The target was a nucleotidyltransferase family protein from Bacillota. Its site comprised one helix, bearing both aliphatic and charged side chains, and the neighboring loops.

Target sequence: MDLQALFVQDEELMMILRIIAELGLQDSWLAAGTLRNYVWNVLSGKAGLIQASDLDVVFYDVNVSYAETLVLQQDLQQRYPAYQWEIKNQVYMHSHSPNTLPYQNARDAVSKYPERCTAIAARLNNDELELFLPYGDDDIVNFVVQPTPHFLADKKRMQVYRERLAKKDWQEKWPNLQLLDK

Starting minibinder, 92 residues: RRRRRFDSLIEALARFVRARIKFRRYLREHDSGDGDDRAEALAELFRDFRIALGAFEELARRGEISRPDLRMLRRVMRDFVRFRRRFRRRRQ

Co-folded model of the target and the binder:
Amino acid sequence: MDLQALFVQDEELMMILRIIAELGLQDSWLAAGTLRNYVWNVLSGKAGLIQASDLDVVFYDVNVSYAETLVLQQDLQQRYPAYQWEIKNQVYMHSHSPNTLPYQNARDAVSKYPERCTAIAARLNNDELELFLPYGDDDIVNFVVQPTPHFLADKKRMQVYRERLAKKDWQEKWPNLQLLDK
Amino acid sequence: RRRRRFDSLIEALARFVRARIKFRRYLREHDSGDGDDRAEALAELFRDFRIALGAFEELARRGEISRPDLRMLRRVMRDFVRFRRRFRRRRQ
Repeated sequence: MDLQALFVQDEELMMILRIIAELGLQDSWLAAGTLRNYVWNVLSGKAGLIQASDLDVVFYDVNVSYAETLVLQQDLQQRYPAYQWEIKNQVYMHSHSPNTLPYQNARDAVSKYPERCTAIAARLNNDELELFLPYGDDDIVNFVVQPTPHFLADKKRMQVYRERLAKKDWQEKWPNLQLLDK
Repeated sequence: RRRRRFDSLIEALARFVRARIKFRRYLREHDSGDGDDRAEALAELFRDFRIALGAFEELARRGEISRPDLRMLRRVMRDFVRFRRRFRRRRQ
């Protein structure tokens, strides 16, 4: 499966990427669960995006506050109410993972997410689709859930990974998922 | 009508936030830039700030500001004051 071709052919997804690009946020991407779930849905014979889909937007700018981010998120939510927009400045997100140093940019943050299959991001750069796949797409296309090297390297981060898997209902949505502890 | 006024406040605040982000990016990329270009970018920023303040004053006069919106506005105004202080110190 060619993820670039898959995403480019979806007019709704491309519209979403244009909306994100028009925000003008530095180092901004559609990322994480949005793209992972999209691929799993399509491979399962379902629509990639559904009404009220969660749209995970990430960016990296030391000069944009949490309050300013919430204003932008609320504006998007009111203008495009078909989706659930979440915008997160990755400058502040390292504190959510144990023993994690501040990130250097959005790609650094994405590379250090709990699961390899969640470490995926997409954006429009000069109207062309750019994919960031630090661990390739094999896990995503084969329904494999395993930790990133960043999480695997620390016992407290692995505890977070395991608790995260225990709380999620992923196998109810995608029964073919292979959840790995290592 | 009420939905329009609420959308107007958030829209005005969002325009101000985007203008501030654009202005700061301009300063980073054009540190030795033309004085006319800086004046125009600064004028755009203050214009969008005035729009946001006007929308706030209108909603306050009508008693239509929700708690979440008021918290959001307070945070934005605090950030603007801090930004102005740093900008003035840099110039002086």

The binder's first and third helices faced the target surface from Ala67 to Arg79, with further contacts around target Gly24 and Asn63. All structures and binding outcomes described here were computed, not measured.

## Mutant 1: positions 14 and 25

The substitutions p.Ala14Ser and p.Arg25Gln altered the first helix, where Ala14 had rested against target Asp75 and Arg25 had hydrogen-bonded to the backbone of target Gly24. Predicted binding improved, and both were carried forward.

Ser14 kept the packing and added a hydrogen bond to Asp75, Gln25 only grazed target Gln26, and binder Met72 gained contact with target Ala67. A small hydroxyl plausibly suited the carboxylate, although neither substitution was tested alone.

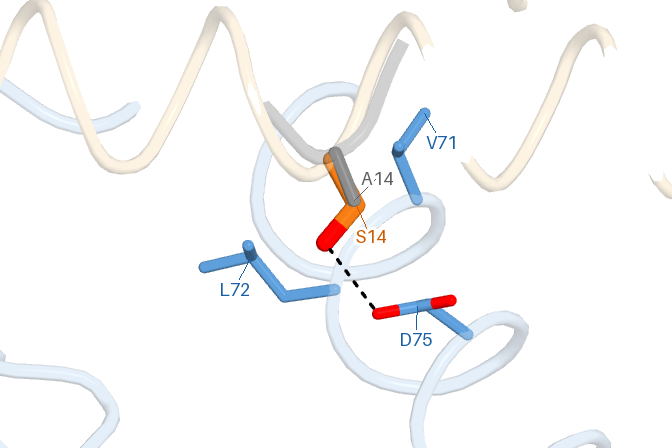
The p.Ala14Ser substitution, with the old side chain gray, the new one orange, and target Val71, Leu72 and Asp75 blue. Only one of the repeated predictions is pictured each time, with dashes for its possible hydrogen bonds; only those that persist from model to model count as bonds in the text.

## Mutant 2: positions 11 and 76

Here p.Glu11Ile replaced a residue that brushed target Asp75, and p.Val76Ile one that lay against target Ala67 and Glu68. Modelled engagement fell below that of the best design so far, and both were discarded.

Ile11 skimmed target Asp75 and Gln78, while Ile76 additionally reached target Val71. However, binder Arg18 lost its salt bridge to Asp75, and Met72 left target Leu70. The added bulk may have disturbed neighboring contacts.

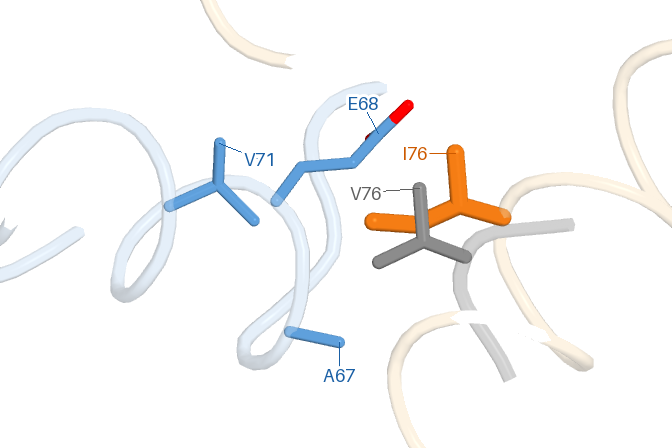
The p.Val76Ile substitution beside target Ala67, Glu68 and Val71.

## Mutant 3: positions 14 and 75

The pair p.Ser14Tyr and p.Arg75Trp replaced the serine bonded to target Asp75 and an arginine resting on target Ala67. Bearing these aromatic rings, the binder was predicted to bind far less strongly, and neither was kept.

The complex could not be modelled reliably. Tyrosine may have overfilled a space that accepted alanine and serine, but tryptophan could also have been responsible.

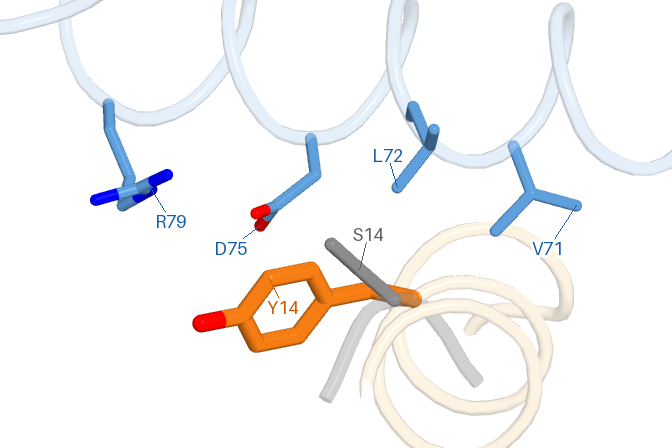
The p.Ser14Tyr substitution overlaid on the earlier design's pose, with target Val71, Leu72, Asp75 and Arg79.

## Mutant 4: positions 7 and 14

This mutant combined p.Asp7Pro, at a contact with target Gln78, and p.Ser14Ala, at the hydrogen bond to target Asp75. Its computed recognition of the target was poorer, and it was set aside.

Pro7 made no stable contact, and Ala14 touched Asp75 without a hydrogen bond. Binder Arg28 gained a salt bridge to target Asp61, but Met72 and Val76 lost packing around target Ala67. Either the missing hydroxyl or proline's constrained backbone could have contributed.

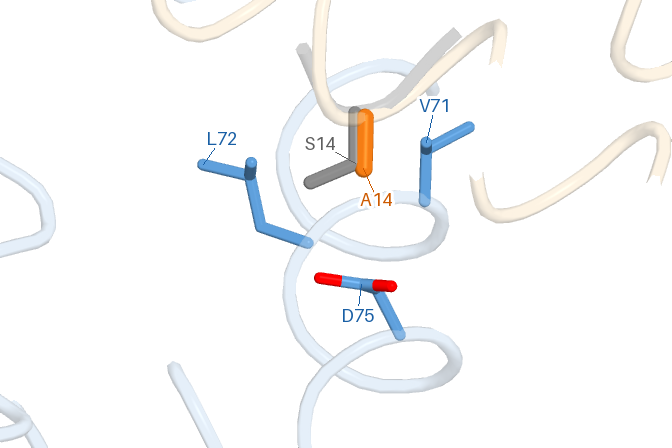
The p.Ser14Ala substitution with target Val71, Leu72 and Asp75.

## Mutant 5: positions 10, 17 and 72

The substitutions were p.Ile10Lys, p.Val17Arg and p.Met72Leu. Ile10 had touched target Gln74, Asp75 and Gln78; Val17, target Glu68 and Leu72; and Met72, target Ala67, Leu70 and Val71. Calculations indicated that the set strongly disfavored complex formation, and it was dropped.

No dependable binding geometry emerged. Placing long, charged side chains at packed positions probably carried a desolvation cost, though the three effects could not be separated.

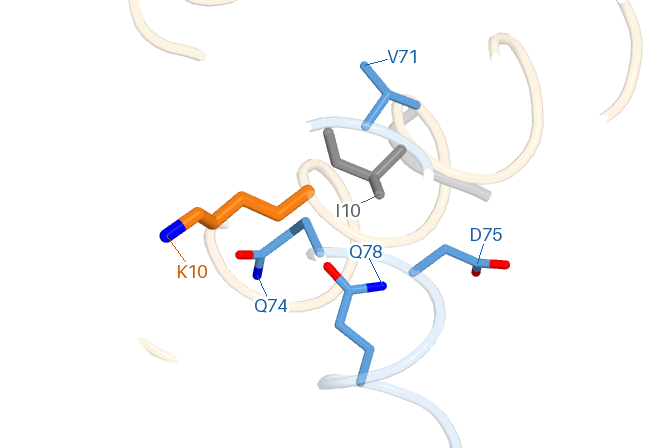
The p.Ile10Lys substitution overlaid on the earlier design's pose, with target Val71, Gln74, Asp75 and Gln78.

## Mutant 6: position 20

Before p.Arg20Lys, the arginine had formed a salt bridge with target Glu68 and a hydrogen bond to the backbone of target Asn63. The prediction was for improved binding, and this became the best design so far.

Lys20 kept only the salt bridge, and binder Arg18 lost its own to target Asp75. These losses did not explain the gain, but suggested that both interactions were dispensable.

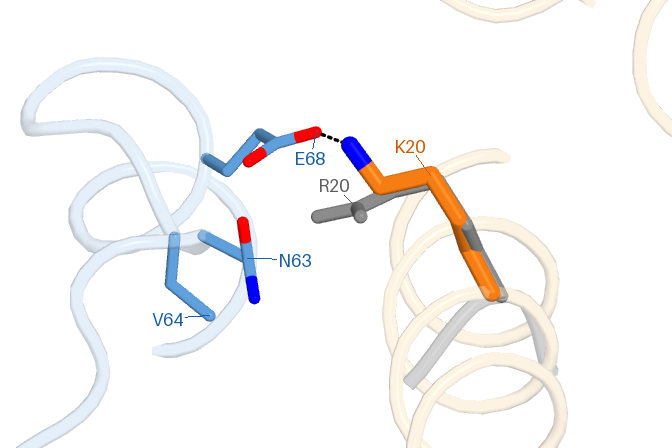
The p.Arg20Lys substitution near target Asn63, Val64 and Glu68.

## Mutant 7: positions 17 and 24

The substitution p.Val17Ile enlarged a residue lying against target Glu68 and Leu72, while p.Arg24Thr shortened one that packed and hydrogen-bonded with target Asn63. Modelled binding improved, and both were retained.

Ile17 added target Val71 to its contacts, whereas Thr24 scarcely reached Asn63. Fuller coverage of the hydrophobic patch was a likely reason, although threonine's share remained unknown.

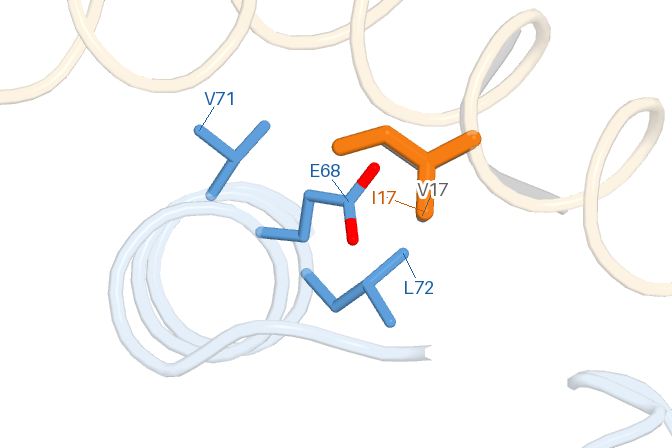
The p.Val17Ile substitution beside target Glu68, Val71 and Leu72.

## Mutant 8: position 66

The substitution p.Ser66Thr added a methyl group to a binder loop residue with no stable target contact. Predicted engagement was reduced, so serine stayed.

Thr66 likewise made no lasting contact, but binder Met72 lost target Ala67. The branched side chain may have altered the loop and shifted the third helix.

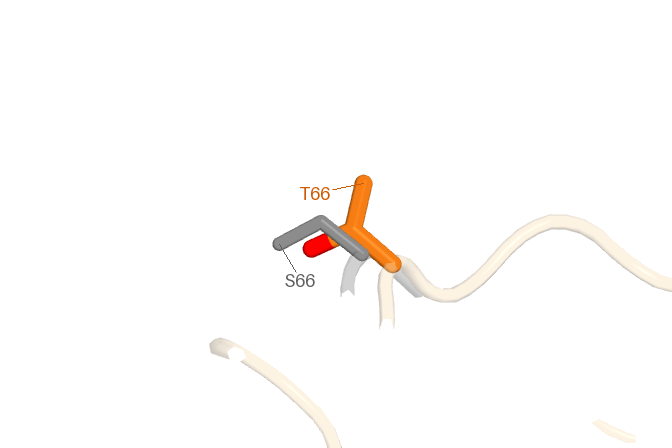
The p.Ser66Thr substitution, with no target residue close enough to draw.

## Mutant 9: positions 30 and 51

The pair p.His30Leu, in a loop, and p.Ile51Gly, in the second helix, changed residues lacking steady target contacts. With both, the binder was expected to bind much less strongly, and they were rejected.

Neither new residue engaged the target, yet binder Asp7 and Ile10 lost their packing against target Gln78, and Met72 against Ala67. Glycine favors helices poorly and offers no side chain for packing, so it may have loosened the fold; the loop substitution could also have mattered.

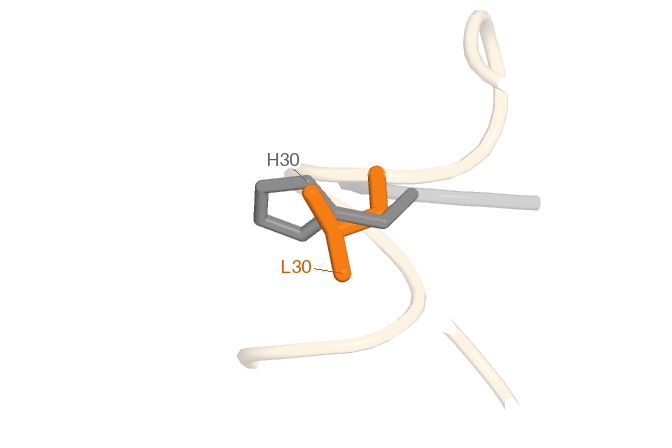
The p.His30Leu substitution, with no target residue within drawing range.

## Mutant 10: position 10

The single substitution p.Ile10Ser replaced the side chain spanning target Gln74, Asp75 and Gln78. In this mutant, predicted recognition was far poorer, and isoleucine was retained.

Ser10 still touched Gln74, and both it and binder Ser8 hydrogen-bonded to Gln78. However, binder Asp7 lost Gln78, and Met72 lost target Ala67 and Leu70. The new hydrogen bonds, which must compete with water, apparently could not replace broad aliphatic packing.

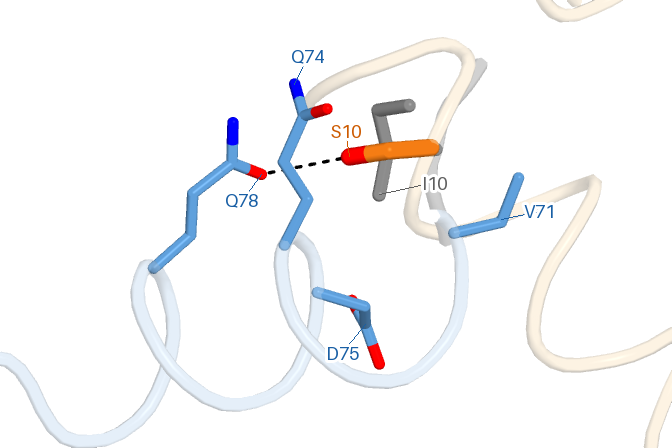
The p.Ile10Ser substitution with target Val71, Gln74, Asp75 and Gln78.

## Mutant 11: position 7

Next, p.Asp7Pro was tried alone, at the residue resting on target Gln78. Calculations indicated that it disfavored complex formation, and it was not adopted.

Pro7 had no persistent contact, Met72 left target Ala67 and Leu70, and Val76 left Ala67. Proline, lacking a backbone amide hydrogen, may have distorted the first helix. Mutant 4's decline therefore could not simply be assigned to losing Ser14.

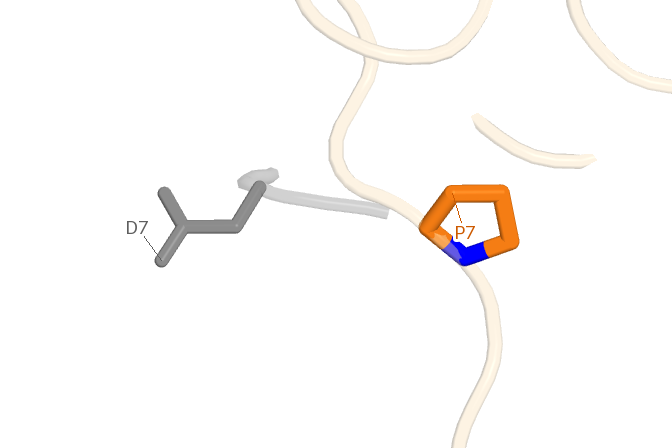
The p.Asp7Pro substitution, with the old binder overlaid on the new pose and no target residue near enough to draw.

## Mutant 12: position 76

With p.Val76Thr, a hydroxyl replaced one methyl of the valine lying against target Ala67 and Glu68. The prediction was for weaker binding than in the best design so far, which kept valine.

Thr76 only brushed target Ala67, Glu68 and Val71. Because the two side chains have similar shapes, the result suggested a preference for nonpolar surface here.

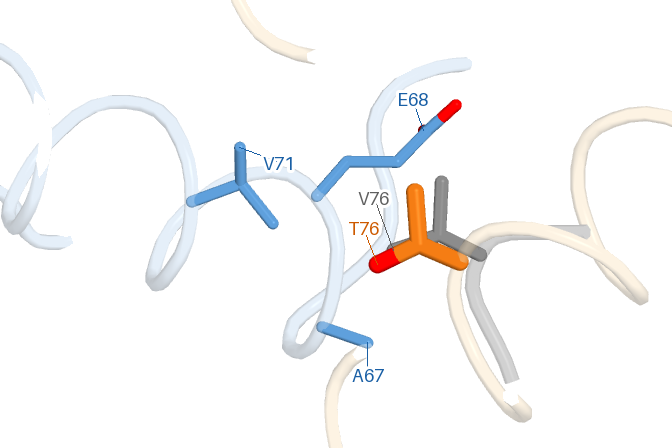
The p.Val76Thr substitution near target Ala67, Glu68 and Val71.

## Mutant 13: positions 11, 48 and 73

This mutant carried p.Glu11Ala, p.Asp48Leu and p.Leu73Ile. Glu11 had grazed target Asp75, Leu73 had grazed target Val71, and Asp48 had made no stable contact. Computed binding improved, and all three were carried forward.

Ala11 lightly touched target Asp75 and Gln78, Leu48 and Ile73 stayed off the interface, and binder Phe6 gained packing against target Gln74. Less negative charge near Asp75, or more stable helices, might have helped, but no substitution was isolated.

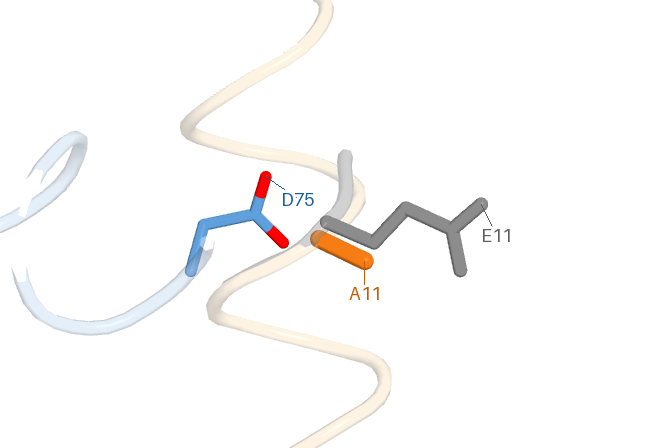
The p.Glu11Ala substitution beside target Asp75.

## Mutant 14: positions 53 and 73

The substitutions p.Leu53Gln and p.Ile73Phe affected second- and third-helix residues without lasting target contacts. Modelled engagement was reduced, and neither was kept.

The new residues also lacked such contacts, so the interface offered no explanation. Disturbed packing within the binder was one possibility.

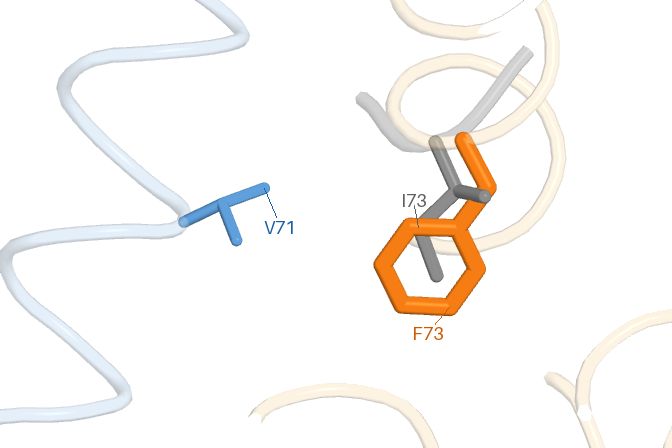
The p.Ile73Phe substitution with target Val71.

## Mutant 15: position 81

The substitution p.Val81Ala trimmed a third-helix residue that had no steady contact with the target. Bearing it, the binder was predicted to bind with about the same strength, and valine was left in place.

Ala81 also stayed off the interface, and alanine's compatibility with helices may have made the exchange tolerable.

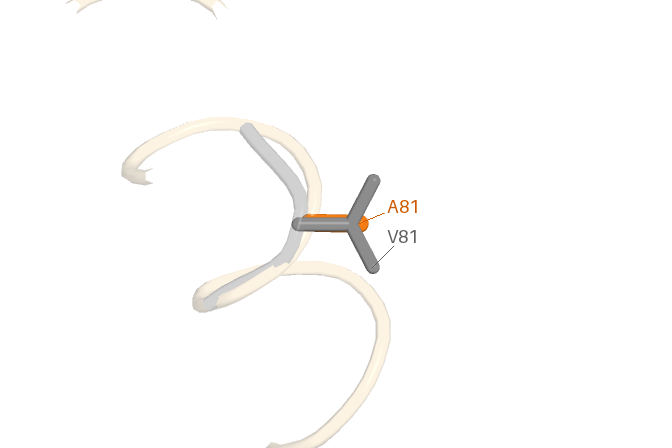
The p.Val81Ala substitution, with no target residue close enough to show.

## The resulting design

Mutant 13 was the best design overall, with far better predicted binding than the start and a confidently modelled interface. It combined p.Glu11Ala, p.Ala14Ser, p.Val17Ile, p.Arg20Lys, p.Arg24Thr, p.Arg25Gln, p.Asp48Leu and p.Leu73Ile.

Final sequence: RRRRRFDSLIAALSRFIRAKIKFTQYLREHDSGDGDDRAEALAELFRLFRIALGAFEELARRGEISRPDLRMIRRVMRDFVRFRRRFRRRRQ

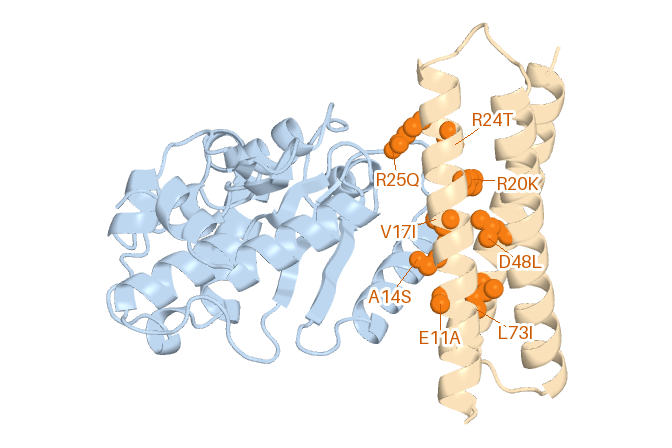
The whole final complex, with the target pale blue, the binder pale orange, and side chains differing from the start as orange spheres.

The predictions favored a nonpolar center on the binder's face: Ile10 across target Gln74, Asp75 and Gln78; Ile17 over Glu68, Val71 and Leu72; Met72 along Ala67, Leu70 and Val71; and Val76 against Ala67 and Glu68. Beside it, the favored designs placed a small hydrogen-bond donor, Ser14, at target Asp75 and a positive charge, Lys20, at target Glu68. At the rim, binder Gln25, Arg28 and Asp79 hydrogen-bonded to the target's Gly24 backbone, Gln26 and Ser65, respectively, though their individual value was untested.

The predictions disfavored small polar replacements at binder positions 10 and 76, proline at 7 and threonine at 66. Combined substitutions argued more tentatively against large aromatics at 14 and 75, positive charges at 10 and 17, and glycine within the second helix. Since Met72 lost contacts in many mutants with poorer predicted binding, the calculations appeared to favor a fold that held both contacting helices against the target together.